A tyrosine stood among the many acidic side chains on one β-sheet face of the target, a PepSY domain-containing protein from Bacillales. A nanobody (VHH) was modelled against this face and mutated in successive trials, each starting from the best design so far, the incumbent. All structures and binding outcomes reported here were computed, and none was measured.

Target sequence: MAFTPPEIGHAAVDQQLTAQKTISKEEAKEIAQKQVKGRVLYVDLDRDDGVLKYEVIILTDKDQVYEVEINANTGQVIKVEQEND

Starting nanobody: AVQLQASGGGFVQPGGSLRLSCAASGFTFSSYNMGWFRQAPGKEREFVSAIKKSNDNTYYADSVKGRFTISRDNSKNTVYLQMNSLRAEDTATYYCAATSFNAVPPDGIIIFKYWGQGTQVTVSS

Modelled complex:
Amino acid sequence: MAFTPPEIGHAAVDQQLTAQKTISKEEAKEIAQKQVKGRVLYVDLDRDDGVLKYEVIILTDKDQVYEVEINANTGQVIKVEQEND
Amino acid sequence: AVQLQASGGGFVQPGGSLRLSCAASGFTFSSYNMGWFRQAPGKEREFVSAIKKSNDNTYYADSVKGRFTISRDNSKNTVYLQMNSLRAEDTATYYCAATSFNAVPPDGIIIFKYWGQGTQVTVSS
């Protein structure tokens, strides 16, 4: 449960603030590592087709490289791709 | 079979310009990020520039910002590198590369799957 502690006084403003919140880089790494177990090599944050997303590169213990794409506003996993697919 | 054919290298004086091209075949070009890397003799291959597949955002190593411009033409399956204000330290073999990943990390070599043979750029007075 996420709370925005605003003293703005508007319920709609609270919804706007929550909807505009960008998850942290560390949160994105944690989400990605639940999808793919490994060491995070790099985190890119970019807007693609109107969606702000994290692109997390993970190296597994079997030397496989994955990319996990995460919606930076919601934390929802968009895509998991393996380089050697 | 996948091929990345880089061309356009040559000899140029400091301050001069070159335009590199890299023609791609064997994969859906518009579905790949394209990048340029370079390697001088005795040195590790280093990132130069990349262009994203989905939004054409461009990325540059600090050493080339403001002097080099990457671009792509999906109708010709070709990525370009316009190199202006060339310096002696730009002397290297330039390689184009491709990845289906969206990320463009500073040490992006590990995520690039396809590589061209390279084209030589020599900047000397």
């Amino acid at each position: 449960m996420a709370f925005t502690p605003p003293e703005i006084g508007h319920a709609a403003v609270d919804q706007q603030l929550t909807a505009q919140k960008t998850i942290s880089k560390e949160e994105a790494k944690e989400i990605a590592q639940k999808q793919v177990k490994g060491r995070v090599l790099y985190v890119d944050l970019d807007r693609d087709d109107g969606v702000l997303k994290y692109e997390v590169i993970i190296l597994t213990d079997k030397d496989q490289v994955y990319e996990v794409e995460i919606n930076a506003n919601t934390g929802q996993v968009i895509k998991v791709e393996q380089e050697n697919d | 079979a996948v091929q990345l054919q880089a061309s356009g290298g040559g000899f140029v004086q400091p301050g001069g310009s070159l335009r590199l091209s890299c023609a791609a075949s064997g994969f859906t070009f518009s579905s790949y990020n394209m990048g340029w890397f370079r390697q001088a003799p005795g040195k590790e291959r280093e990132f130069v520039s990349a262009i994203k597949k989905s939004n054409d955002n461009t990325y540059y190593a600090d050493s080339v910002k403001g002097r080099f411009t990457i671009s792509r033409d999906n109708s010709k399956n070709t990525v370009y590198l316009q190199m202006n204000s060339l310096r002696a330290e730009d002397t290297a073999t330039y390689y184009c590369a491709a990845t289906s990943f969206n990320a463009v990390p500073p040490d992006g070599i590990i995520i690039f799957k396809y590589w061209g043979q390279g084209t030589q750029v020599t900047v000397s007075s």

Numbering ran sequentially along each chain and followed no antibody scheme. In the starting model, the binder's CDR2 met an acidic cluster: K52 formed salt bridges with target D44, D46 and E55, while binder N55, N57 and Y59 hydrogen-bonded to target D46. In CDR3, F101 lay against target I57, V65 to E67 and E81 to E83. Binder N102 and A103 made backbone hydrogen bonds to target E67, and binder P105 and P106 rested on the tyrosine, target Y42.

## Trial 1

Mutating A to I at position 103 and K to R at position 113 was predicted to be severely damaging. In the incumbent, the alanine had touched target I57 and bonded through its backbone to E55 and E67, while the lysine lay against target E83. The variant could not be placed reliably, and neither mutation could be blamed alone.

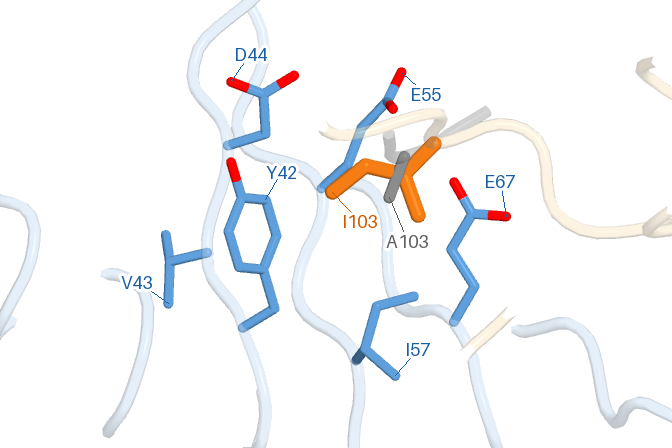
A to I at position 103, with the old side chain gray, the new one orange and target residues, including E55, I57 and E67, blue. The close-ups each come from a single predicted structure, whose polar contacts are dashed; the text follows the consensus of the predictions, so the two can differ.

## Trial 2

V to Y at position 104, in CDR3, was expected to hurt binding. The valine had only grazed target Y42 and D44. A large ring may not have fitted there, but the variant gave no dependable pose in which to check.

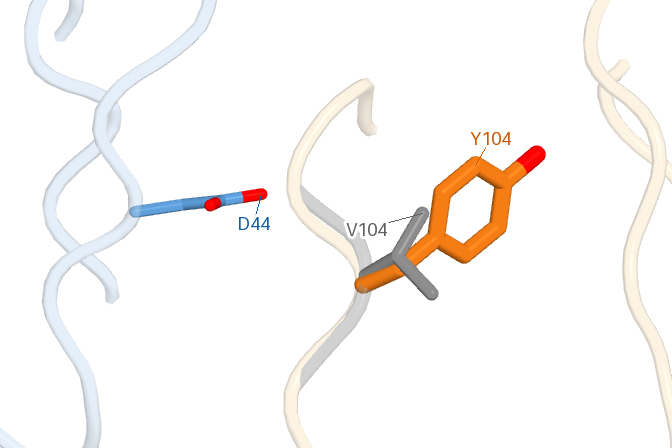
V to Y at position 104, beside target D44.

## Trial 3

This trial combined F to H at position 101, A to T at position 103 and I to Y at position 111, and was predicted to be highly damaging. All three original residues had touched target I57. Adding polar groups around that hydrophobic side chain was a possible cause, although the variant's placement was uncertain.

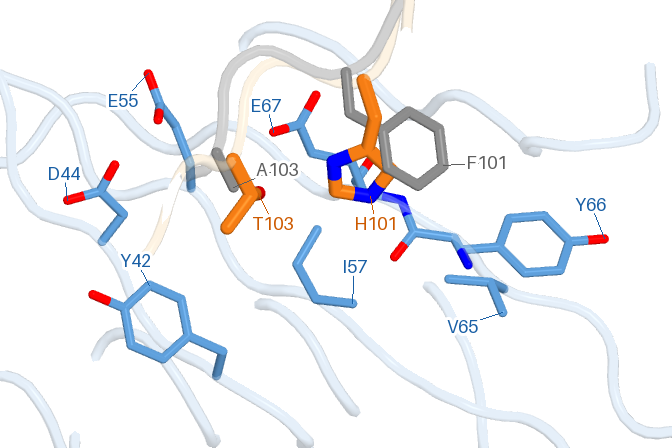
F to H at position 101 and A to T at position 103, overlaid on the earlier pose near target I57, V65 and E67.

## Trial 4

Together, N to S at position 102 and I to L at position 110 were predicted to be advantageous. The smaller serine kept the asparagine's contact with target E55 and its hydrogen bonds to E67 and E69. The leucine only brushed target L41 and V65, where isoleucine had packed, and binder A103 gained contact with target Y42. These modest shifts did not clearly explain the gain. Both mutations were carried forward.

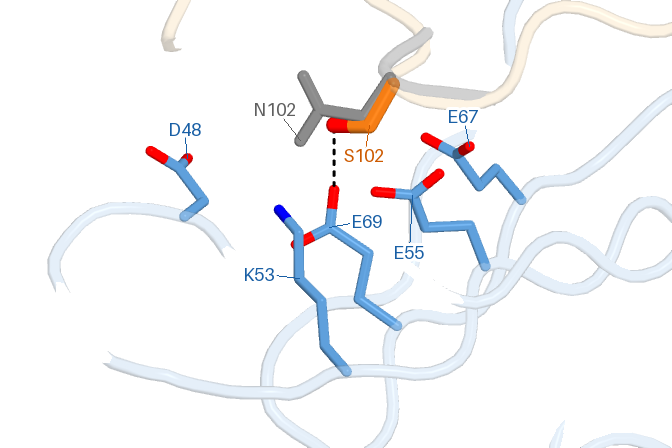
N to S at position 102, with target E55, E67 and E69.

## Trial 5

The mutation T to V at position 99 was predicted to be damaging. Neither residue made lasting contact with the target, so the interface offered no explanation.

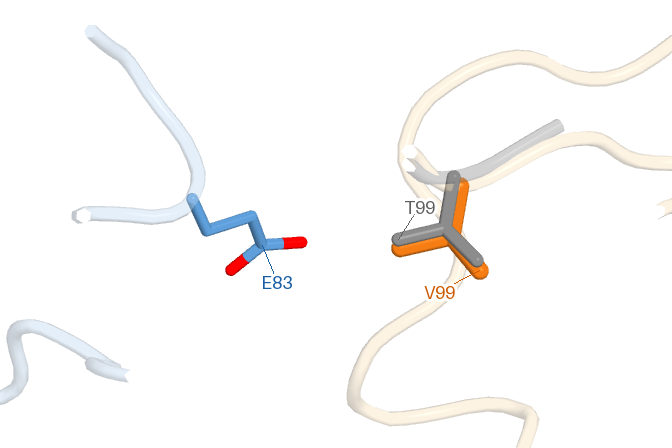
T to V at position 99, shown with target E83.

## Trial 6

N to S at position 33, S to V at position 100 and A to N at position 103 were jointly expected to help. Binder S33, in CDR1, had no steady target contact, like its predecessor. V100 traded a hydrogen bond to target E81 for packing against it. N103 kept the contacts with target I57 and E67 but left Y42, lying against E55 and hydrogen-bonding to its backbone, a role suited to an amide.

Elsewhere, binder K53 gained a salt bridge to target E81. Target Y42 lost its contact with binder P106 but gained one with I111 and a backbone hydrogen bond from D107. No single mutation could be credited, and all three entered the incumbent.

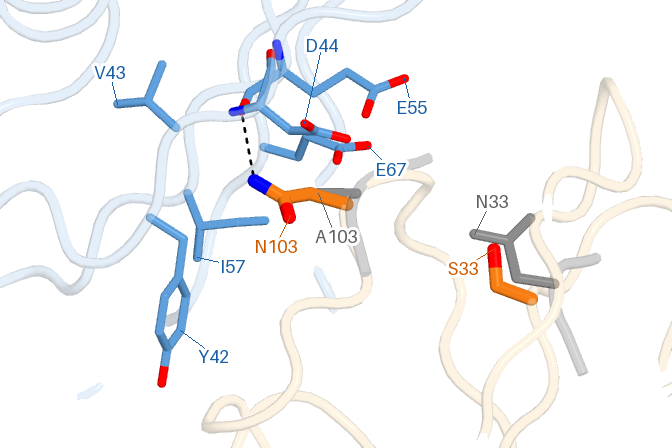
A to N at position 103 and N to S at position 33, with target Y42, E55, I57 and E67.

## Trial 7

I to L at position 111 was predicted to be advantageous. In the incumbent, the isoleucine packed only against target Y42, whereas leucine reached both Y42 and I57. Moving the branch point outward probably let the side chain span this nonpolar patch. The leucine was retained.

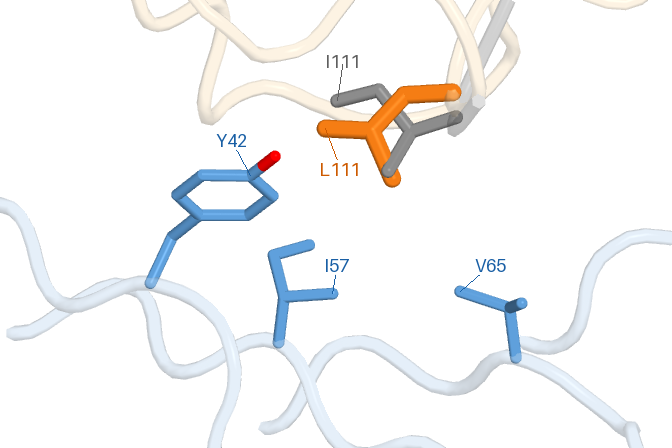
I to L at position 111, near target Y42, I57 and V65.

## Trial 8

The combination of N to H at position 103, D to G at position 107 and K to S at position 113 was expected to hurt greatly. The histidine lay against target Y42 and D44 and lacked the bond to the E55 backbone. The glycine lost hold of target Y42, and the serine touched target E83 where lysine had formed a salt bridge with D85. Any of these lost polar interactions could have contributed.

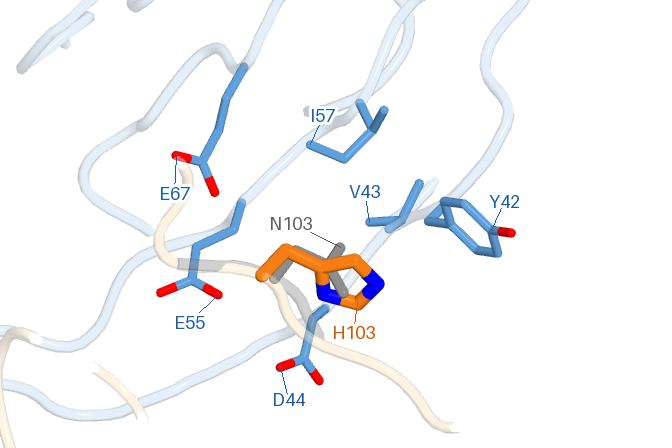
N to H at position 103, among target Y42, D44, E55 and I57.

## Trial 9

Y to K at position 114 was predicted to be tolerated, with essentially no change. The tyrosine had only skimmed target N84 and D85, and the lysine found no steady partner, suggesting a peripheral position. Binder V100 picked up a contact with target E83, but the incumbent stood.

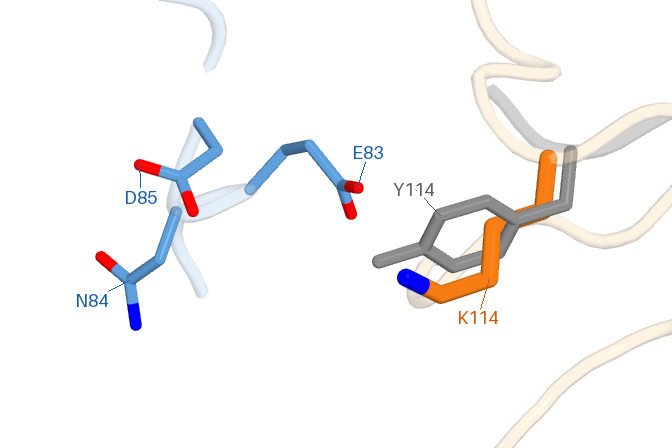
Y to K at position 114, with target E83, N84 and D85.

## Trial 10

Changing G to E at position 108 was predicted to be strongly damaging. The glutamate packed against and hydrogen-bonded to target Y42, which glycine had scarcely reached. However, binder D107 lost its backbone bond to that tyrosine, and S102 lost contact with target E55. The added side chain may have distorted the loop.

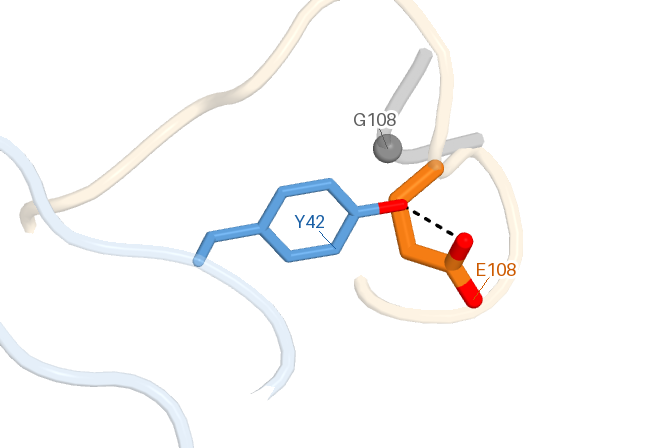
G to E at position 108, beside target Y42.

## Trial 11

S to N at position 102 and N to A at position 103, both returns to the starting residues, were expected to hurt badly. The backbone bonds to target E67 survived, but the hydrogen bonds to target E69 and the E55 backbone disappeared. This suggested that the serine and asparagine pair mattered for its side-chain bonding, without separating their contributions.

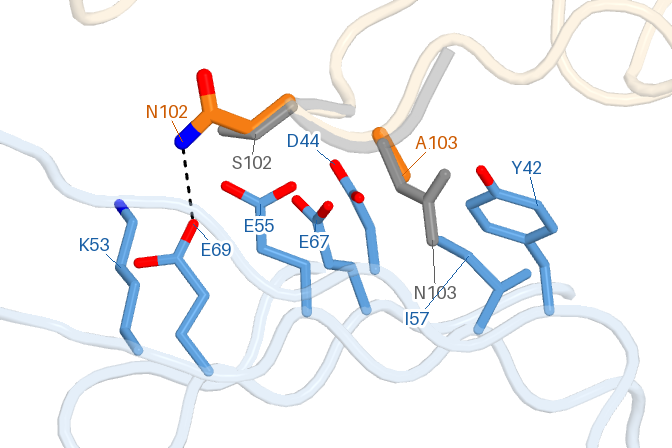
S to N at position 102 and N to A at position 103, with target E55, E67 and E69.

## Trial 12

A variant with F to K at position 101, S to N at position 102 and N to L at position 103 was predicted to be severely damaged. No trustworthy pose emerged. Lysine matched the acidic surroundings in charge but probably could not replace the ring's broad packing, and leucine had no amide to bond with the target's E55 backbone.

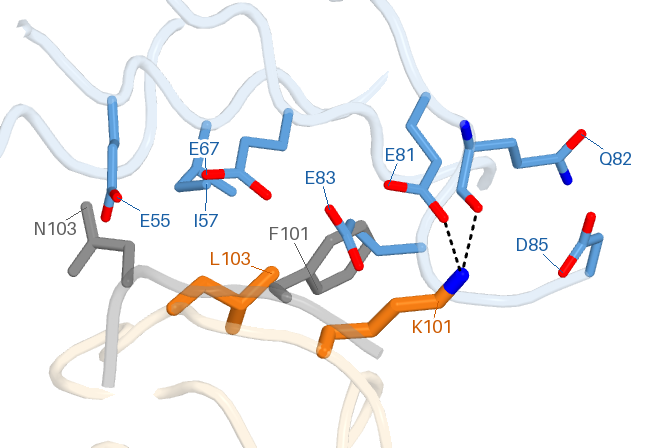
F to K at position 101 and N to L at position 103, with target E55, I57, E67 and E81.

## Trial 13

G to V at position 108 was expected to hurt substantially. The valine packed against target Y42, but that tyrosine lost both its bond from the binder's D107 backbone and its contact with L111. Since charged and nonpolar replacements fared alike, the loop probably depended on glycine's small size or backbone freedom.

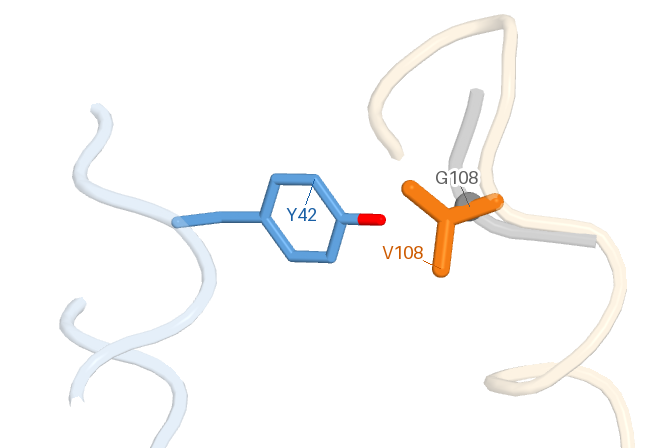
G to V at position 108, next to target Y42.

## Trial 14

For D to P at position 107, the predicted effect was damaging. Proline still touched target Y42 but made no backbone hydrogen bond, perhaps because it lacks an amide hydrogen or constrained the loop. Binder S102 and L111 also lost packing against target E55 and I57, respectively. A new bond from binder Y59 to target D44 apparently did not compensate.

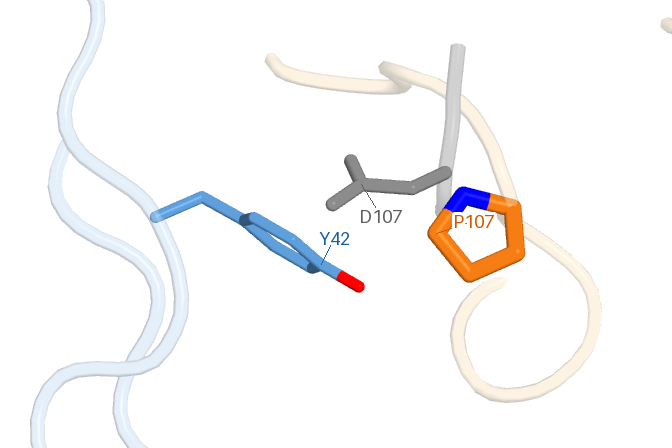
D to P at position 107, with target Y42.

## Trial 15

Pairing Y to W at position 59 with N to H at position 103 was predicted to be very damaging. In CDR2, position 59 had only marginal contact before and after. The histidine hydrogen-bonded to target D44 instead of the E55 backbone, while binder K52 lost its salt bridge to D44 and L111 left target I57. Histidine may have competed with the lysine, though its effect was not isolated.

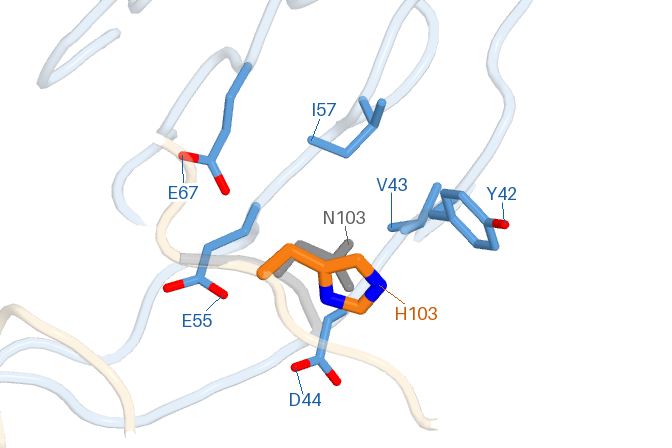
N to H at position 103, shown with target Y42, D44, E55 and E67.

## Trial 16

N to D at position 55, in CDR2, was expected to hurt severely. The asparagine had hydrogen-bonded to target D46 and the backbone of R47. Aspartate, similar in shape, lost both bonds and placed a negative charge beside D46, making repulsion a likely contributor.

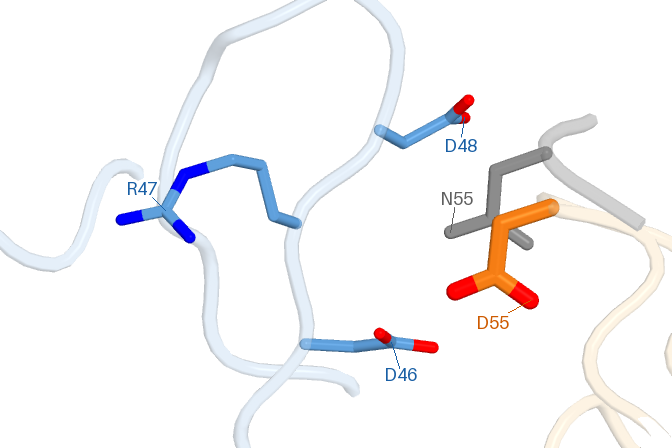
N to D at position 55, near target D46, R47 and D48.

## Final design and target preferences

The incumbent established in trial 7 was the best design overall, with a confidently modelled interface and a large predicted advantage over the start. It carried N to S at position 33, S to V at position 100, N to S at position 102, A to N at position 103, and I to L at positions 110 and 111.

Final nanobody: AVQLQASGGGFVQPGGSLRLSCAASGFTFSSYSMGWFRQAPGKEREFVSAIKKSNDNTYYADSVKGRFTISRDNSKNTVYLQMNSLRAEDTATYYCAATVFSNVPPDGILLFKYWGQGTQVTVSS

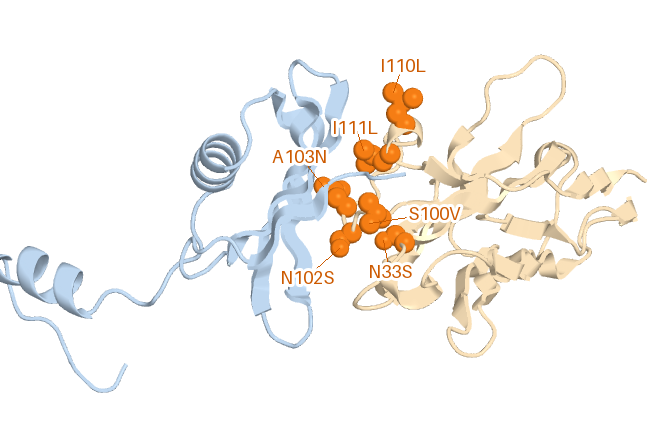
The final complex, with the target pale blue, the binder pale orange and side chains that differ from the start as orange spheres.

The predictions favored a binder that met the target's acidic cluster with positive charge and neutral hydrogen-bond donors: K52 against target D44, D46 and E55, with binder N55 and N57 bonding to D46. Of these, only position 55 was varied. In CDR3, they favored an aromatic F101 over the target surface around I57, a small polar S102 toward target E69, and an amide at 103 reaching the target's E55 backbone, although these positions changed only in combinations. Target Y42 was best served by leucine at binder position 111, a backbone hydrogen bond from 107 and glycine at 108. Binder K113 added a salt bridge to target D85.

The predictions disfavored a negative charge at binder position 55, valine at 99, tyrosine at 104, proline at 107 and either side chain tried at 108. Every combination placing isoleucine, threonine, leucine or histidine at 103 also fared poorly. New contacts were not expected to help when they came at the cost of the existing hydrogen bonds to target Y42 and the E55 backbone.